Student: How can an antibody grip a surface that mixes acidic side chains with small nonpolar patches? My target is a P-II family nitrogen regulator from an Acidobacteriota bacterium.

Target: MEAFMKLVKCIVRTHKADETTDALRQIDVSGVVVSQVKGRGRQTNPSVSYRCIEYRPRYRAQMMIDVVVPDHLVDEVVRVVMTTAGTGESGDGRVFVIPVEEAYSIRSCAWRPD

Starting Fv: VH: EVQLVESGGGLVQPGKSLKLSCEASGFLLKWYITHWVRQAPGRGLESVAYIRSSRPRIKYADAVKGRFTVSRDNAKNLLFLQMNILKSEDTAMYYCARLSLVEGYWGQGTMVTVSS VL: DIQMTQSPSSLPASLGDRVTINCQASQDIWRFVNWYQQKPGKAPKLLIYYASNLDDGVPSRFSGSGSGRDSSFTISSLESEDIGSYYCQQLRSSPRTFGPGTKLEIK

The predicted pose of the binder on its target:
């Protein structure tokens, strides 16, 4: 099985997700998947109010952006995400580059790596 | 190393046709968004066409719609611009380019002159 | 189509001057703007990408900023080799339109 495709999994600040997904559209990718997630980093989360009670949540709302690309596009994808989503502050998130062993199109019932 | 080399320019009469070629090396055209950009003498840069593999595959500037057609040969890594019904306003240096939010590669251009 | 405007259209300046060129889009383009330098008789060259990032090998006297509809490009201290034309380009939607250009000349 060839490992020429990568899943680039990006965990970014919620308010950066729209710009980041628009920026990824500028790299002829087949599509992106966006999910709401909750994460915990090394920093202390800020307090929030709920029904007049303050507390510190254990997790922070973040957005997960997944895109599958050929190996040679990984560098451009990572550079775009780092450039668009980064603020320079702790809590900016992470980018993972994960090998994809196989991928199938559900509609066509065929493997269509492009 | 990324390179783009245009060819096929020349002098042509109005109403006639000309086909430009761009040879890409150091990358495969099918994986990148590429462009035809033109510059009339003494004027600014003008987008002509935008090409990618996903839909929509090709977008043309309004000034050339219906007259210009882009195609590519992925096996030979060539991008083409077929220019029909040429007008004097089409006189320009034509560049092949790979442009993104993080990179910009340009060919040296090929000159097209449309004159009686 | 997103229209791009650029000011000034012509900019005579002295060596050592701080030079600023402005670009405005007809719609919000986030920070999806690149800046190109074109020296006479040459192909354009990327200087600034994604509003504010210097391309490799570009001197630090060049900088860019902006978001939304407005972008700017600055040369902190003009050198003679900086003569040429400068173009912004939006990359948010196709066609990826260019500004009309700014011709930078030494007085």
């Amino acid at each position: 099985m060839e490992a020429f495709m990568k899943l680039v999994k990006c965990i970014v600040r919620t308010h950066k997700a729209d710009e980041t997904t628009d920026a990824l559209r500028q790299i002829d990718v087949s599509g992106v998947v966006v999910s709401q997630v909750k994460g915990r980093g090394r920093q202390t989360n800020p307090s929030v109010s709920y029904r007049c009670i303050e507390y510190r949540p254990r997790y922070r709302a973040q957005m997960m952006i997944d895109v599958v690309v050929p190996d040679h596009l990984v560098d451009e994808v990572v550079r775009v995400v780092m450039t668009t989503a980064g603020t320079g502050e702790s809590g900016d998130g992470r980018v993972f580059v994960i090998p994809v062993e196989e991928a199938y199109s559900i509609r066509s019932c065929a493997w269509r790596p492009d | 190393e990324v390179q783009l080399v245009e060819s096929g320019g020349g002098l042509v009469q109005p109403g006639k046709s000309l086909k430009l070629s761009c040879e890409a090396s150091g990358f495969l055209l099918k994986w990148y968004i590429t462009h035809w950009v033109r510059q009339a003498p003494g004027r600014g840069l003008e987008s002509v066409a935008y090409i990618r593999s996903s839909r929509p595959r090709i977008k043309y500037a309004d000034a050339v719609k219906g007259r210009f057609t882009v195609s590519r040969d992925n096996a030979k890594n060539l991008l083409f611009l077929q220019m029909n019904i040429l007008k004097s306003e089409d006189t320009a240096m034509y560049y092949c380019a790979r442009l993104s939010l993080v990179e910009g590669y340009w060919g040296q251009g090929t000159m097209v002159t449309v004159s009686s | 189509d997103i229209q791009m405007t650029q000011s000034p259209s012509s900019l005579p300046a002295s060596l050592g001057d701080r030079v600023t060129i402005n670009c405005q889009a007809s719609q919000d383009i986030w920070r999806f703007v690149n800046w190109y330098q074109q020296k006479p008789g040459k192909a354009p060259k990327l200087l600034i990408y994604y509003a504010s990032n210097l391309d490799d090998g570009v001197p630090s006297r060049f900088s860019g900023s902006g978001s939304g509809r407005d972008s700017s490009f600055t040369i902190s201290s003009l050198e003679s080799e900086d003569i040429g034309s400068y173009y912004c380009q939006q990359l948010r939607s196709s066609p990826r339109t260019f500004g009309p250009g700014t011709k930078l000349e030494i007085k």

Tutor: It must accommodate the charges while covering those patches. All structures and binding effects here are model predictions, not measurements. Numbering is sequential along each chain: H: and L: mark the binder's heavy and light chains, and target residues have no prefix. The template is the best design so far.

Student: Does L:R31Y weaken or strengthen the association?

Tutor: It is predicted to weaken it. This CDR-L1 arginine forms a salt bridge with E19 and a hydrogen bond to the T84 backbone. Tyrosine only rests against E19, apparently a poor trade.

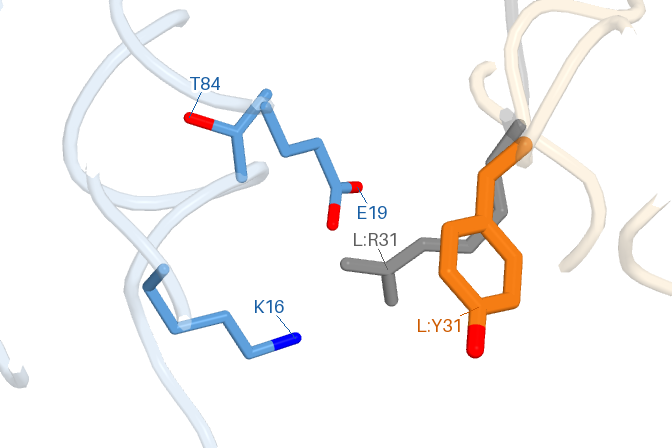
L:R31Y beside K16, E19 and T84, with old side chains gray, new ones orange and target residues blue. Only one of the repeated predictions is pictured each time, with dashes for its possible hydrogen bonds; the description keeps to bonds found in a majority of the models.

Student: Does the mutant with L:F32S and L:Y50F outperform the template?

Tutor: No, it falls far behind, and the model cannot place it reliably. The template's L:F32 covers E19, D22 and A23, while L:Y50 hydrogen-bonds to E19. Losing the ring, the hydroxyl or both could be responsible.

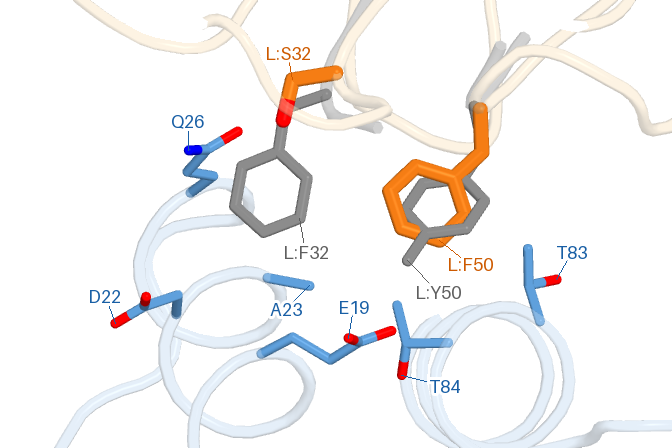
L:F32S and L:Y50F with E19, D22, A23, Q26, T83 and T84.

Student: Does L:R96Q tighten or loosen the complex?

Tutor: It loosens the modelled complex. Arginine in CDR-L3 hydrogen-bonds to both the backbone and side chain of Q26. Glutamine, probably too short, makes no lasting contact.

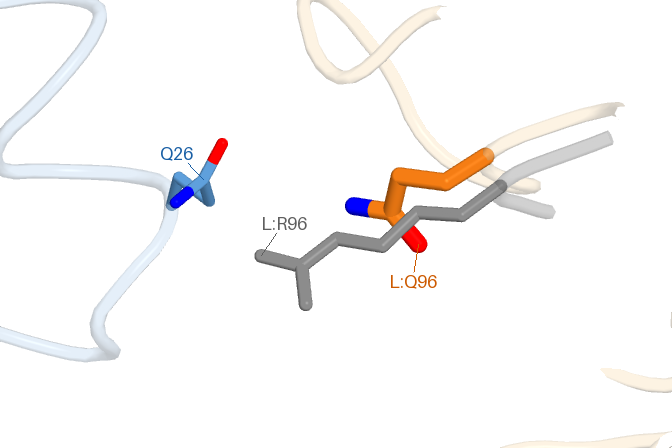
L:R96Q near Q26.

Student: What's the verdict on H:Y32F?

Tutor: No real predicted change. This CDR-H1 ring loses its hydrogen bond to the H72 backbone but stays against L73 and also meets E76. The hydroxyl seems dispensable.

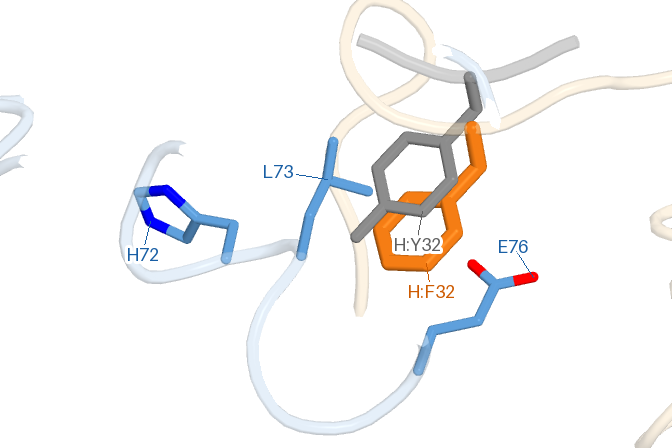
H:Y32F with H72, L73 and E76.

Student: Does H:L101P weaken or strengthen binding?

Tutor: It strengthens predicted binding, so this mutant becomes the template. Leucine touches A23 and Q26, proline only Q26. Elsewhere, H:V102 reaches T83 and H:W31 hydrogen-bonds to H72, though H:Y32 and L:W30 lose hydrogen bonds. The contacts give no clear explanation; proline may stiffen CDR-H3 in a useful shape.

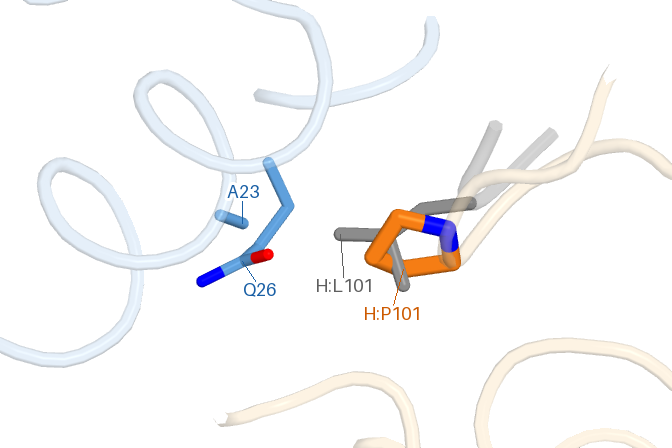
H:L101P beside A23 and Q26.

Student: Does L:R96Y outperform this template?

Tutor: No, it is expected to underperform. Tyrosine lies against Q26 and hydrogen-bonds to it, but arginine's bond to the backbone is gone. Glutamine loses that bond too, suggesting that it matters.

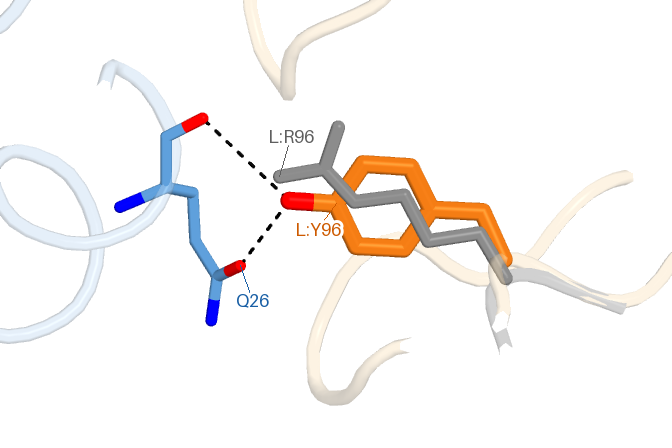
L:R96Y beside Q26.

Student: Does H:R52K tighten or loosen the modelled complex?

Tutor: Neither. In CDR-H2, both residues lie against D28, so one long, positive side chain seems able to replace the other.

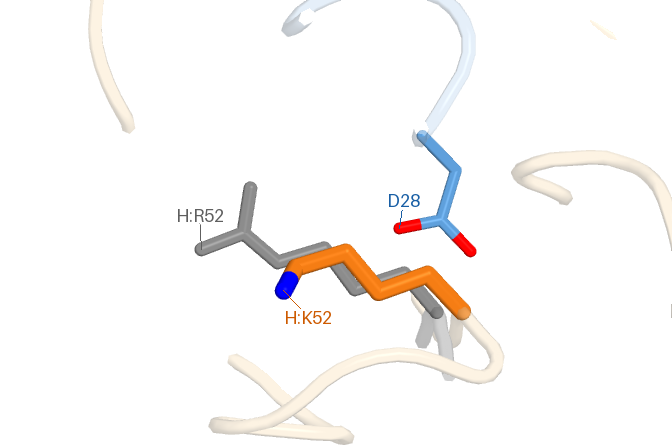
H:R52K beside D28.

Student: What's the verdict on L:Y49W with L:Y50R?

Tutor: Strongly unfavorable in the prediction, with no trustworthy placement. Framework residue L:Y49 only grazes R79 and T83, whereas L:Y50 in CDR-L2 bonds to E19 and covers T83 and T84. Arginine may suit E19's charge yet fit the threonines poorly, or tryptophan may crowd the edge.

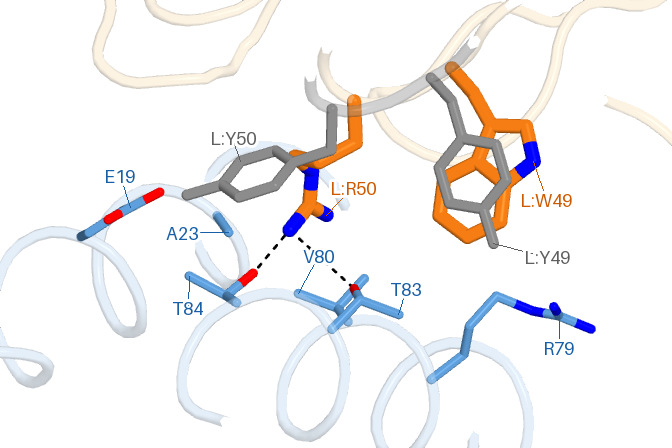
L:Y49W and L:Y50R with E19, A23, R79, V80, T83 and T84.

Student: Do H:S53V and L:D55H together weaken or strengthen the association?

Tutor: They weaken it in the model. Valine keeps serine's backbone hydrogen bond to D28 and adds packing there, while histidine loses aspartate's faint contact with R79. Nonpolar bulk beside a carboxylate, or lost negative charge near an arginine, might explain it.

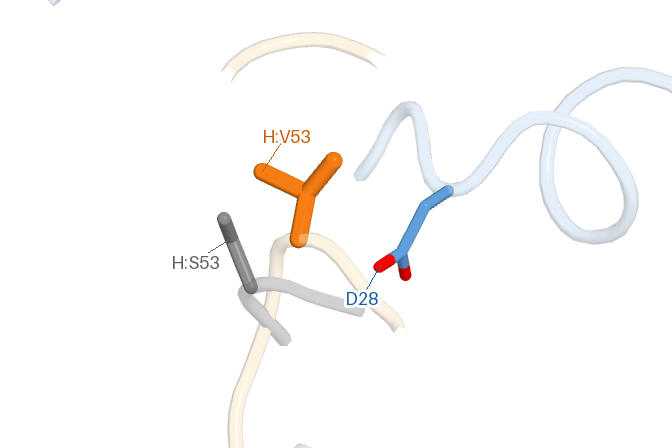
H:S53V beside D28.

Student: Does L:W30R with L:R96W outperform the template?

Tutor: No, its predicted binding is much weaker. L:W30 spreads across D18, E19 and D22; arginine forms a salt bridge with D22 and touches E19, but leaves D18. Tryptophan at L:96 lacks the bond to the Q26 backbone. Either loss could contribute, and the added salt bridge does not rescue the pair.

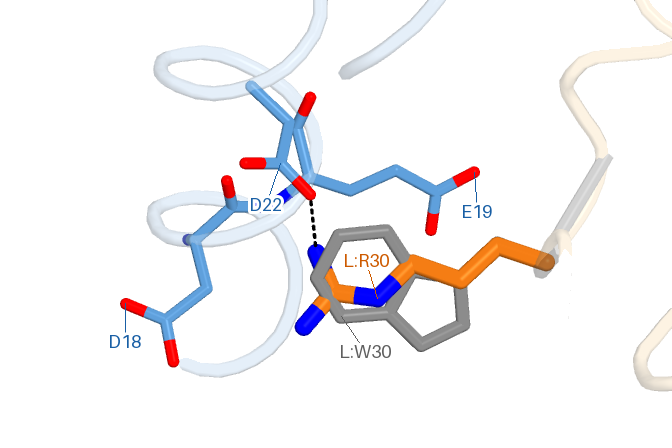
L:W30R with D18, E19 and D22.

Student: Do H:V102F and L:R31K tighten or loosen the complex?

Tutor: They tighten the modelled complex, and both enter the template. Phenylalanine in CDR-H3 keeps valine's backbone bond to R79 and its contacts with V80 and T83, while also reaching A23, I27 and T84. By now L:R31 only brushes E19, as does lysine. Filling the largely nonpolar patch is the likelier cause, although the substitutions come together.

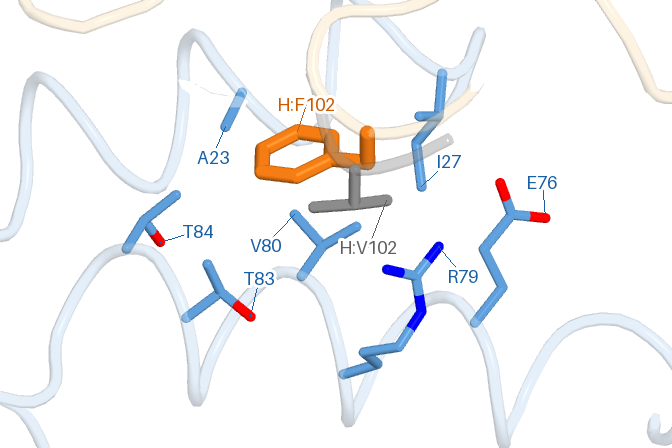
H:V102F with A23, I27, E76, R79, V80, T83 and T84.

Student: What's the verdict on L:F32M with L:Y50G?

Tutor: Much weaker predicted binding. Methionine retains D22, A23 and Q26 but loses E19. Glycine gives up tyrosine's hydrogen bond to E19 and its cover of T83 and T84, and H:F102 also loses T84. The rings probably help seat this region, though their separate shares are unknown.

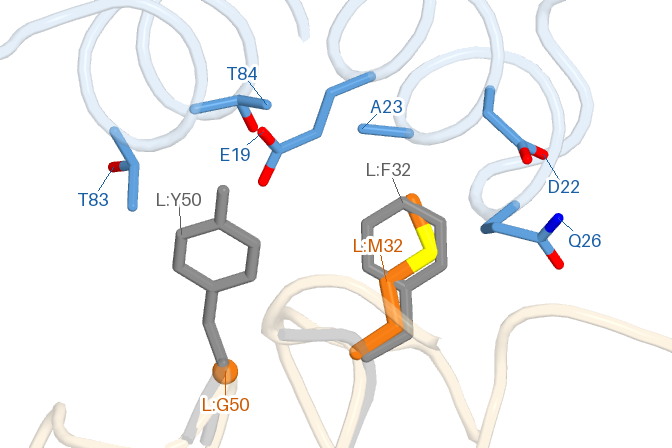
L:F32M and L:Y50G with E19, D22, A23, Q26, T83 and T84.

Student: Do H:W31N and H:F102V weaken or strengthen binding?

Tutor: They are predicted to weaken it greatly. Asparagine keeps the hydrogen bond to H72 but abandons tryptophan's contacts with P70 and L73. Valine withdraws from A23, I27 and T84. Both shrink the nonpolar contact, which plausibly explains the drop.

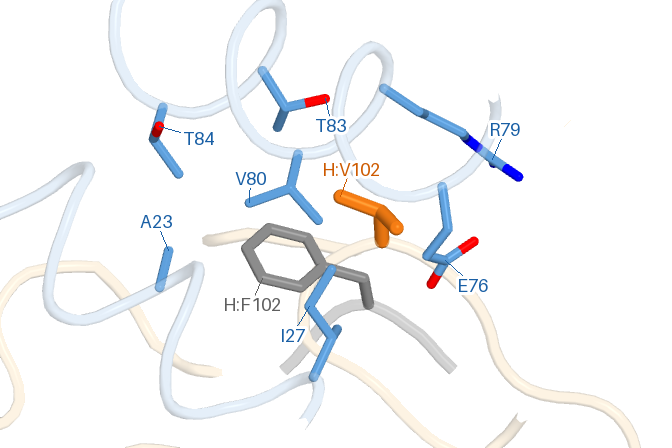
H:F102V with A23, I27, E76, R79, V80, T83 and T84.

Student: Does L:K31S outperform the template?

Tutor: No, the predictions are on par. Both residues merely skim E19, so positive charge here appears unnecessary in this template.

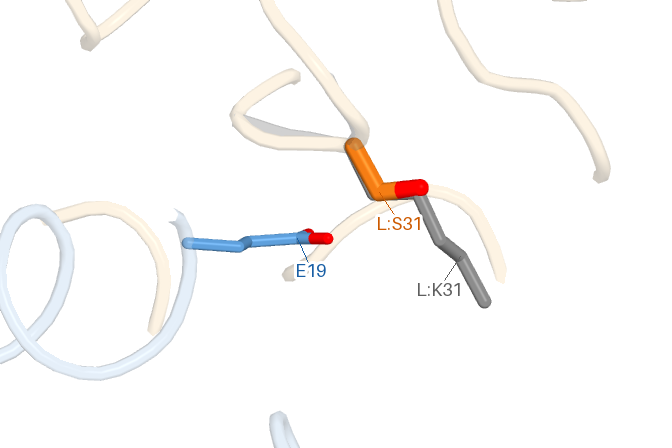
L:K31S near E19.

Student: Do H:R52G and L:F32W tighten or loosen the complex?

Tutor: They loosen it greatly in the model. Glycine removes a positive charge near R25 but nearly loses D28, and H:S54 loses its hydrogen bonds to D28, although H:S53 gains one. Tryptophan keeps D22, A23 and Q26 but misses E19. Either substitution could be to blame.

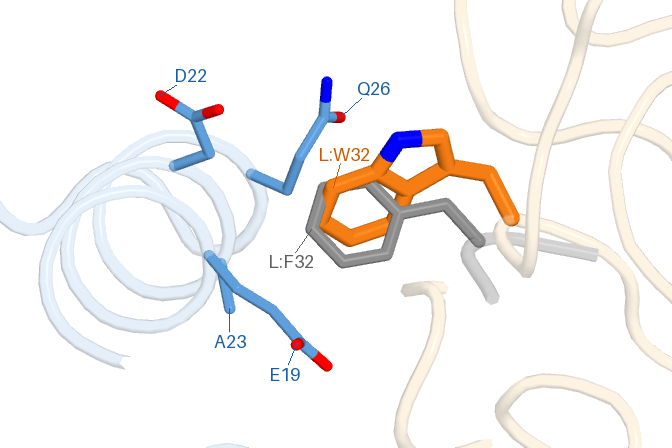
L:F32W with E19, D22, A23 and Q26.

Student: Which design is best overall?

Tutor: The one carrying H:L101P, H:V102F and L:R31K. Its predicted binding is far better than the starting design's, and its interface is modelled with confidence.

Final Fv: VH: EVQLVESGGGLVQPGKSLKLSCEASGFLLKWYITHWVRQAPGRGLESVAYIRSSRPRIKYADAVKGRFTVSRDNAKNLLFLQMNILKSEDTAMYYCARLSPFEGYWGQGTMVTVSS VL: DIQMTQSPSSLPASLGDRVTINCQASQDIWKFVNWYQQKPGKAPKLLIYYASNLDDGVPSRFSGSGSGRDSSFTISSLESEDIGSYYCQQLRSSPRTFGPGTKLEIK

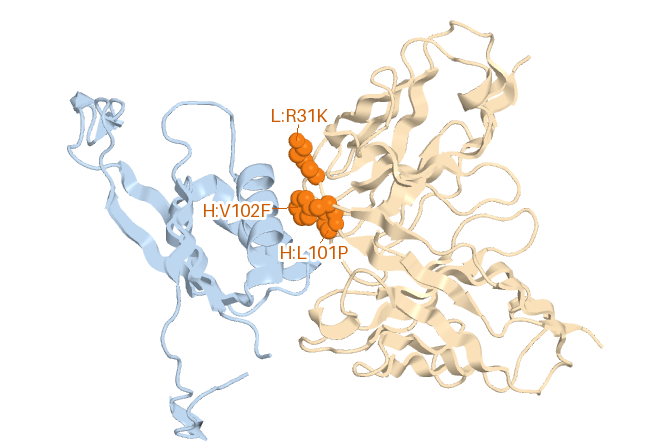
The whole final complex, with the target pale blue, the binder pale orange and side chains that differ from the start as orange spheres.

Student: So what does this target want from a binder?

Tutor: The predictions favor proline at H:101, next to a phenylalanine at H:102 that covers A23, I27, V80, T83 and T84. They favor arginine at L:96 to hold the Q26 backbone, and arginine or lysine at H:52 beside D28, which H:S53 and H:S54 hydrogen-bond. L:R92 pairs with D22 but is never varied.

They also favor keeping H:W31 over P70, H72 and L73, and L:W30, L:F32 and L:Y50 along the helix bearing E19 and D22, though that evidence comes from paired substitutions. H:32 tolerates phenylalanine, and L:31 accepts lysine or serine. They argue against tyrosine at L:31, at least in the starting design, against replacing L:R96, and against trading the central aromatic rings for small or charged side chains, even on this acidic surface.